# A helical minibinder against ribonuclease H

The starting design is a 64-residue minibinder that lays two helices against a Bacillota ribonuclease H.

Target sequence: MRGVSIYCDGGVRGNGKENNLGAWAYTVEIDRDLYSNSKVVINTTNNIMEMTACIEALKSLDDYDLQVTIQTDSSYLLQGATNWIINWKKNDWMRGVNKDQPVLNKELWQELDELCSKFAKVEWVKIKGHSGNHGNELVDAMVNKVMDEYLEKEGGLNVN

Starting design: MIDFDDENDEKQLLFTIAQSMDNDVDRYLDEAKKANGGEEPTETVKIALALQKALDELISELEQ

This is the structural model for those sequences.
């Protein structure tokens, strides 16, 4: 069974503010090939960007006979995907004392769960942010770079 | 590099703690209800229900 290694990361500048700037990034290593992608998203949250990075990485794969290893520094993504989702699915994606409130980011969680179910095996690895992990440092740099490039174009830093 | 005393990072940590606690309390309450067959809750269960309500409110507050 072939393995694929994924690093994913996301972030937001001006979190909680209207029209804030976020981005997600991933790397996918399969065999000896490295693929990557990143994108800016306006008006989003850190958690949505972390989840979106992972979802987009999984969507980029077209071979489901793989062992997928996903590395993230997001406790939200890790805890949700490996722990909370079990009870959420049992409760039909409802929470609260009366089970009358949908789980936050329900649709993204449902999409992630469906994607993960397609692969032969999915393993989650928690990495510590800013710990010198090369793969995590790369996706973190990609997130910052794509946001910097977006702001540069919008801020008129171009030289004539 | 950014090394802030960032209120957003603190809210994310608290959200994750609250969500994990809510998940565990909910599992306990589900098992307690099955064991009692829908009978009057014990004092421990009443306290756990109050805890779940507080966690629910905290989660809703932090989702903003």
């Amino acid at each position: 069974m072939r393995g694929v290694s994924i690093y994913c990361d996301g972030g937001v500048r001006g979190n909680g503010k209207e029209n804030n700037l976020g981005a997600w990034a991933y790397t996918v290593e399969i065999d000896r090939d490295l693929y990557s992608n990143s994108k800016v998203v306006i008006n989003t949250t850190n958690n949505i960007m972390e989840m979106t990075a992972c979802i987009e990485a999984l969507k980029s794969l077209d071979d489901y006979d793989l062992q997928v290893t996903i590395q993230t520094d997001s406790s939200y993504l890790l805890q949700g995907a490996t722990n909370w989702i079990i009870n959420w699915k049992k409760n039909d994606w409802m929470r609260g004392v009366n089970k009358d409130q949908p789980v936050l980011n329900k649709e993204l969680w449902q999409e992630l769960d469906e994607l993960c179910s397609k692969f032969a095996k999915v393993e989650w690895v928690k990495i510590k942010g800013h710990s010198g992990n090369h793969g995590n440092e790369l996706v973190d740099a990609m997130v910052n770079k794509v946001m910097d490039e977006y702001l540069e174009k919008e801020g008129g830093l171009n030289v004539n | 590099m950014i090394d802030f005393d960032d209120e957003n990072d603190e809210k994310q940590l608290l959200f994750t703690i609250a969500q994990s606690m809510d998940n565990d309390v909910d599992r306990y309450l589900d098992e307690a209800k099955k064991a009692n067959g829908g009978e009057e809750p014990t004092e421990t269960v009443k306290i756990a229900l109050a805890l779940q309500k507080a966690l629910d409110e905290l989660i809703s507050e932090l989702e903003q």

Helix 1 crosses the target's Y76, W84 and W88, then reaches its polar N87, N91 and K99. Helix 2 meets the target loop carrying R95, G96 and V97. All structures here are computed, and every effect on binding is inferred from them rather than measured. Mutations are in the binder, and each variant is compared with the template, the best design so far.

## The tryptophans and the R95 loop

Note S to A at position 20, which weakens predicted affinity. The serine hydrogen-bonds to target W84, whereas alanine only rests against it. The pose shifts and helix 2 loses two polar links to target R95, suggesting that the hydroxyl helps position the binder.

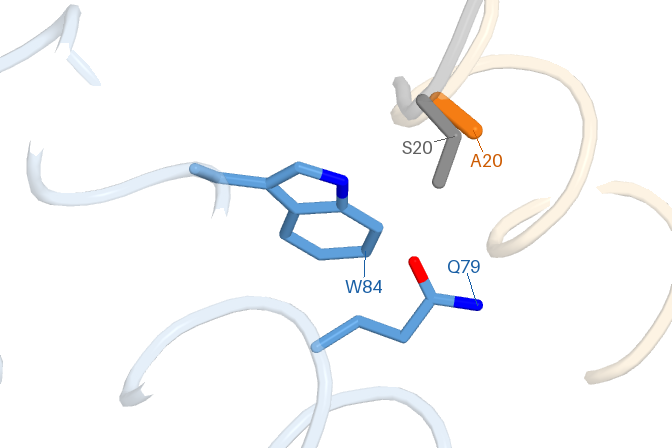
S to A at position 20 near target Q79 and W84, with the old side chain gray, the new orange and the target blue. Dashes in these pictures mark polar contacts in a single prediction; the description keeps to bonds found in a majority of the models.

Consider D to L at position 30 with E to D at 63, which leaves modelled binding about level. Position 30 makes little contact either way. The shorter acid at 63 loses its salt bridge to target R95, perhaps offset by new backbone hydrogen bonds from the binder's last residue.

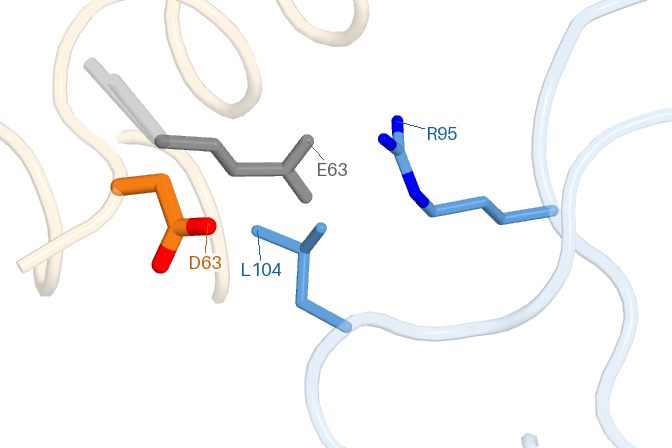
E to D at position 63, with target R95 and L104.

Q to M at position 19, D to T at 56 and S to N at 60 together signal a predicted affinity gain. Methionine, like glutamine, lies against target W84 and W88, but its nonpolar chain probably suits the rings better. Positions 56 and 60 give up polar links to target R95. No mutation can be credited alone, and all three enter the template.

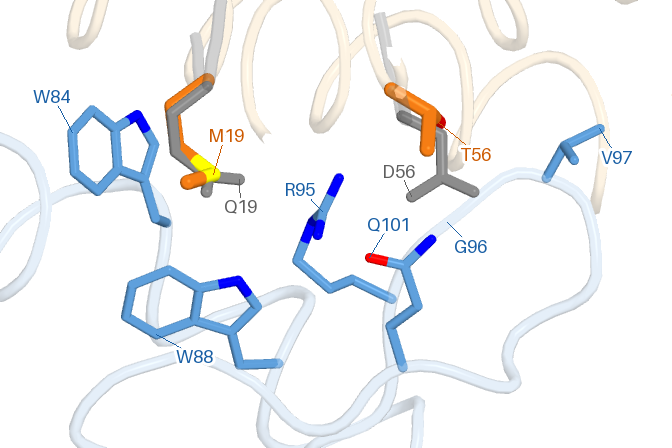
Q to M at position 19 and D to T at 56, with target W84, W88, R95, G96, V97 and Q101.

N to Q at position 60 merits a look: it scarcely moves predicted binding. The longer amide turns a glancing contact with target Q101 into a hydrogen bond, which may be worth little where water competes.

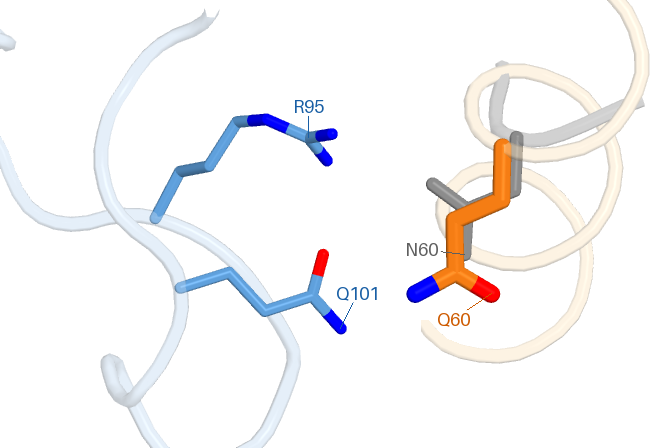
N to Q at position 60, with target R95 and Q101.

Note that D to F at position 3 with S to I at 20 greatly weakens predicted affinity. Position 3 makes no lasting contact before or after, so suspicion falls on isoleucine, which touches target W84 but cannot hydrogen-bond to it. Binder D26 also loses its bonds to target N87 and N91.

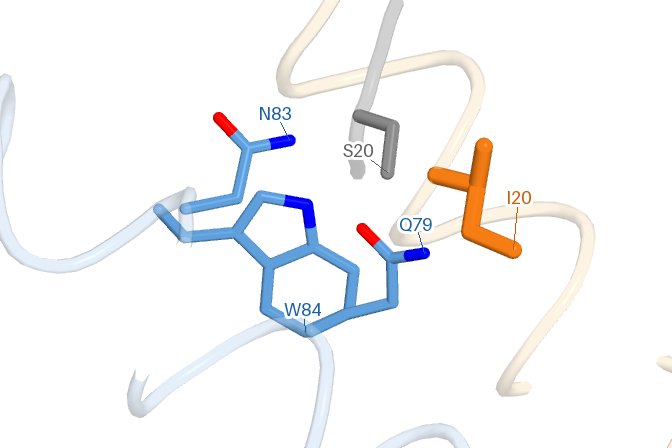
S to I at position 20, with target Q79, N83 and W84.

## Around V97 and the polar patch

Consider Q to M at position 52, which worsens modelled binding. Glutamine packs against target V97, while methionine, although more hydrophobic, only grazes it. Binder D26 again loses its two asparagine partners.

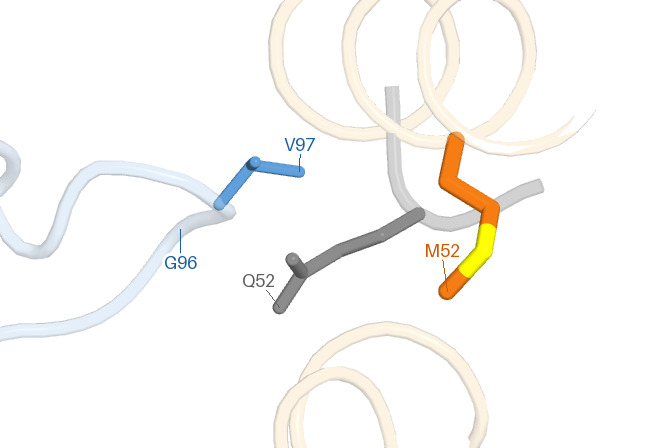
Q to M at position 52, with target G96 and V97.

For Q to S at position 52, the forecast is little change in affinity. Serine also forfeits the packing on target V97, so that contact seems dispensable. Binder D26 trades its asparagine bonds for one to the backbone of target G96, and binder D30 takes over target N91, which may compensate.

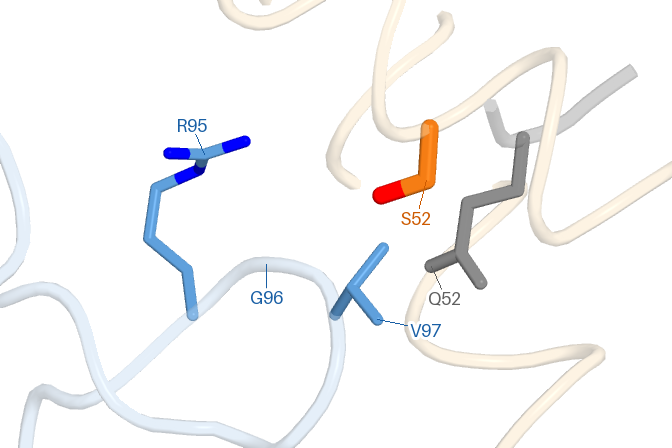
Q to S at position 52, with target R95, G96 and V97.

S to P at position 20, L to K at 49 and E to I at 63 deserve attention together: they severely impair predicted binding. No reliable pose emerges. Proline removes the hydroxyl that bonds target W84 and tends to break helices, making it a plausible but unproven cause.

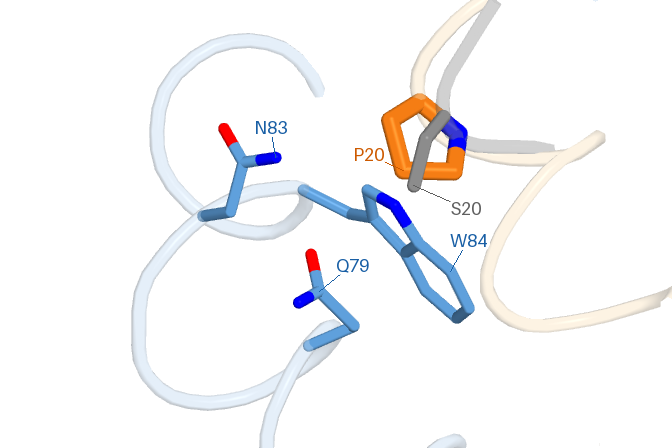
S to P at position 20, laid onto the earlier design's pose, with target Q79, N83 and W84.

Note D to N at position 26 with Q to K at 52, which sharply lowers predicted affinity. The placement of the binder becomes uncertain. Asparagine cannot keep the aspartate's salt bridge to target K99, and lysine adds positive charge near an already basic loop. Either could contribute.

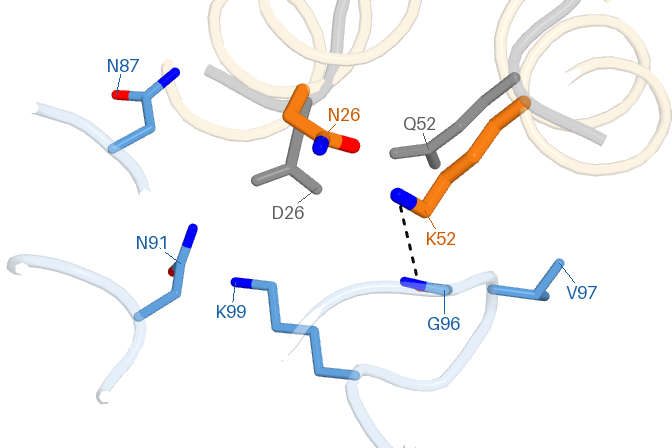
D to N at position 26 and Q to K at 52, with target N87, N91, G96, V97 and K99.

## From N47 to W84

Consider Q to K at position 12, T to V at 16 and I to L at 59, which leave modelled binding much as it is. In a shifted pose, position 12 swaps a hydrogen bond to target N47 for packing on N46. Valine extends its contact from target W84 to S75 and Y76, while position 59 leaves target R95. Gains and losses appear to cancel.

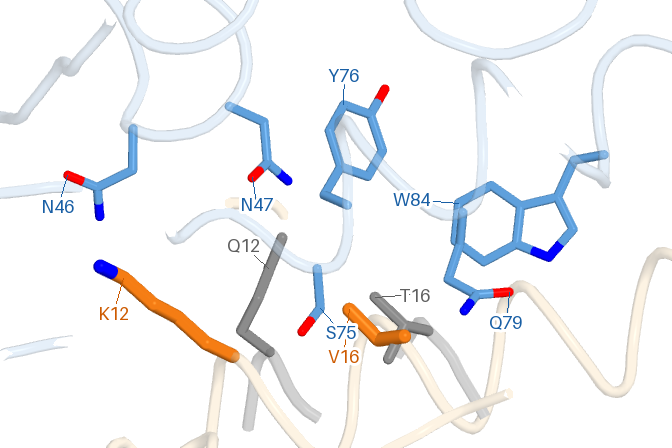
T to V at position 16 and Q to K at 12, with target N46, N47, S75, Y76, Q79 and W84.

S to T at position 20 points to a predicted gain in affinity. Threonine preserves the hydrogen bond to target W84 and adds a methyl group that may steady it. Binder F15 now touches W84 too. The mutation joins the template.

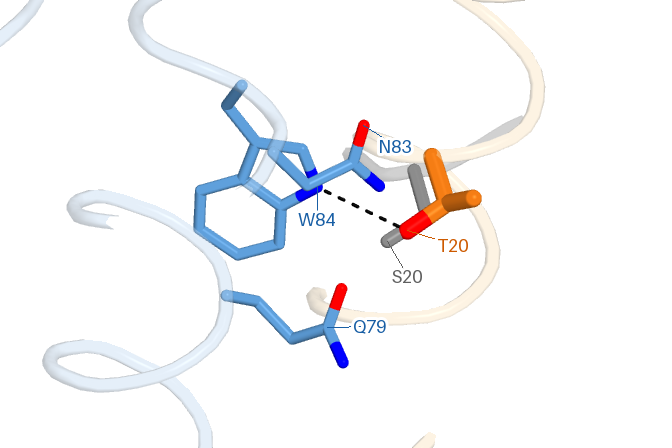
S to T at position 20, with target Q79, N83 and W84.

F to L at position 15 with D to E at 22 is worth examining, since it improves predicted binding. Leucine keeps contact with target Y76 but releases W84. Glutamate forms a salt bridge with target R95, which the shorter aspartate only brushes, and binder N23 gains a hydrogen bond to target N87. The added reach may matter, though it is not tested alone. Both mutations are carried forward.

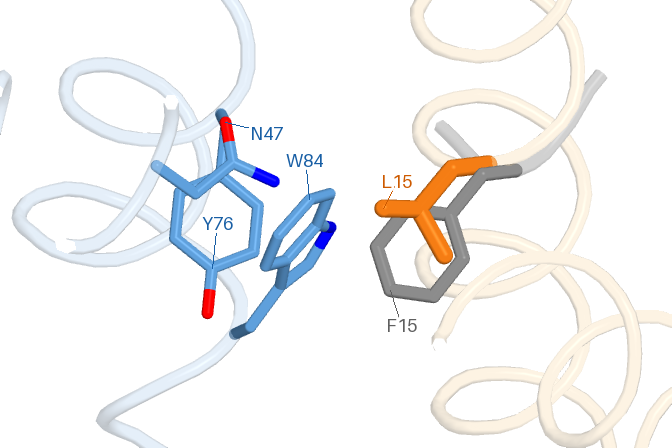
F to L at position 15, with target N47, Y76 and W84.

## The rim and the centre

Note N to H at position 8 with Q to N at 52, which greatly weakens predicted affinity. Position 8 loses only a faint contact with target N15, and position 52 still meets target V97, so the local contacts explain little. Elsewhere, binder L15 leaves target Y76, and binder D26 loses target N87 and N91.

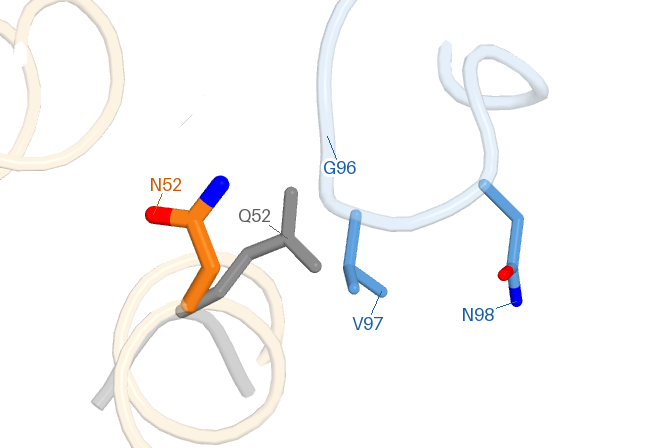
Q to N at position 52, with target G96, V97 and N98.

Consider R to I at position 27 with L to M at 49, which has little effect on modelled binding. Isoleucine rests on target N87 as arginine does, suggesting that the charge is unnecessary. Position 49 stays clear of the target.

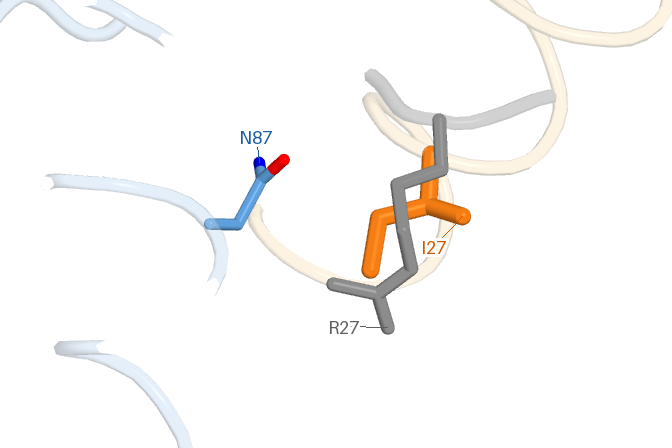
R to I at position 27, with target N87.

T to S at position 20 flags a large predicted loss of affinity. Serine here touches target W84 without hydrogen-bonding to it, and binder L15, T16 and N23 each lose a contact. Since serine makes that bond in earlier templates, the methyl group probably serves to hold the hydroxyl in place.

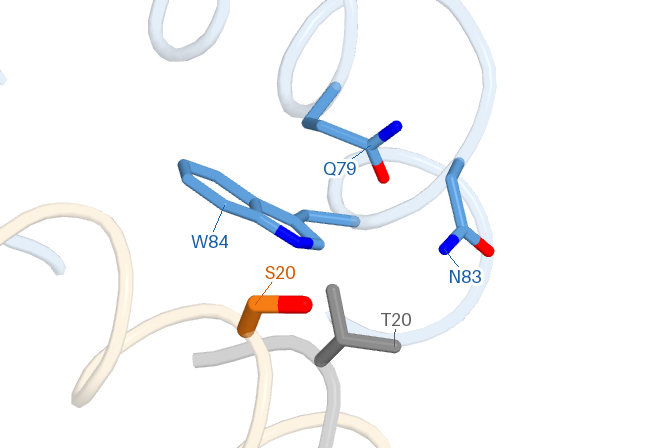
T to S at position 20, with target Q79, N83 and W84.

D to S at position 26, D to N at 30 and Q to L at 52 repay a look: together they impair predicted binding. Leucine maintains the packing on target V97, but both salt bridges to target K99 vanish. Serine hardly reaches target N87 and N91, and a new bond from position 30 to N91 apparently falls short of compensating.

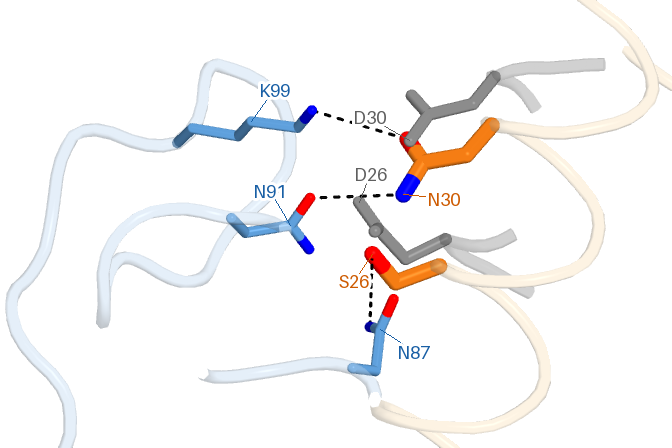
D to S at position 26 and D to N at 30, with target N87, N91 and K99.

Note that N to E at position 8 with Q to L at 52 weakens predicted affinity. Glutamate gains a hydrogen bond to target N15 and leucine still meets target V97, so neither site explains the loss. Binder N23 and R27 stop packing on target N87, which may matter more.

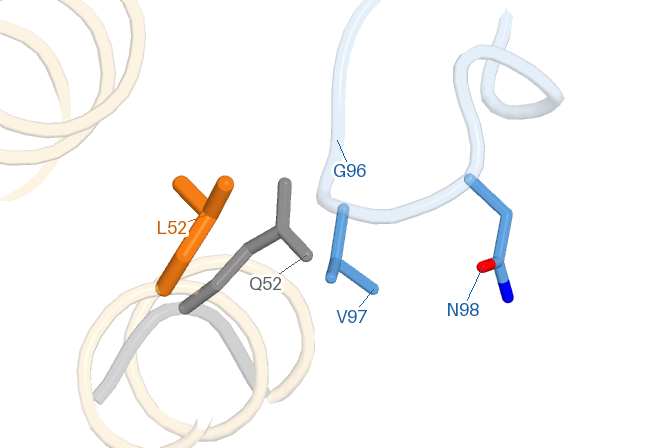
Q to L at position 52, with target G96, V97 and N98.

## What the target favors

The best design carries L15, M19, T20, E22, T56 and N60. Its modelled interface is confident, and its predicted binding is far better than that of the start.

Final design: MIDFDDENDEKQLLLTIAMTMENDVDRYLDEAKKANGGEEPTETVKIALALQKALTELINELEQ

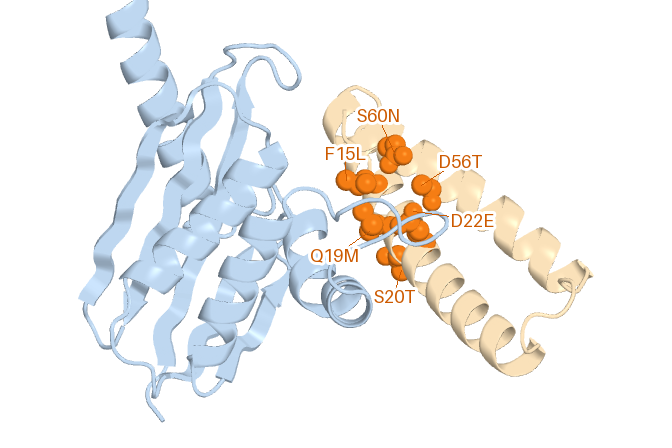
The final complex, with the target pale blue, the binder pale orange and the side chains that differ from the start as orange spheres.

The predictions favor an interface carried by helix 1. The clearest preference is for threonine at position 20, a small branched residue that hydrogen-bonds to target W84. Serine does less well, and every variant without a hydroxyl there fares worse. Around it, the favored combination has nonpolar side chains at 15, against target Y76, and at 19, against target W84 and W88.

Polar contacts complete the face: a long acid at 22 for target R95, an amide at 23 for target N87, and aspartate at 26 for target N87, N91 and K99. Much of this support comes from combined mutations, so it is less certain.

Positions 27, 30, 59, 60 and 63 tolerate the substitutions seen in the neutral variants. At 52, the predictions favor glutamine or serine, and added hydrophobicity beside target V97 brings no benefit. They argue against proline or a bulky nonpolar residue at 20, against removing the charge at 26, and against assuming that one more hydrogen bond at the rim will strengthen binding.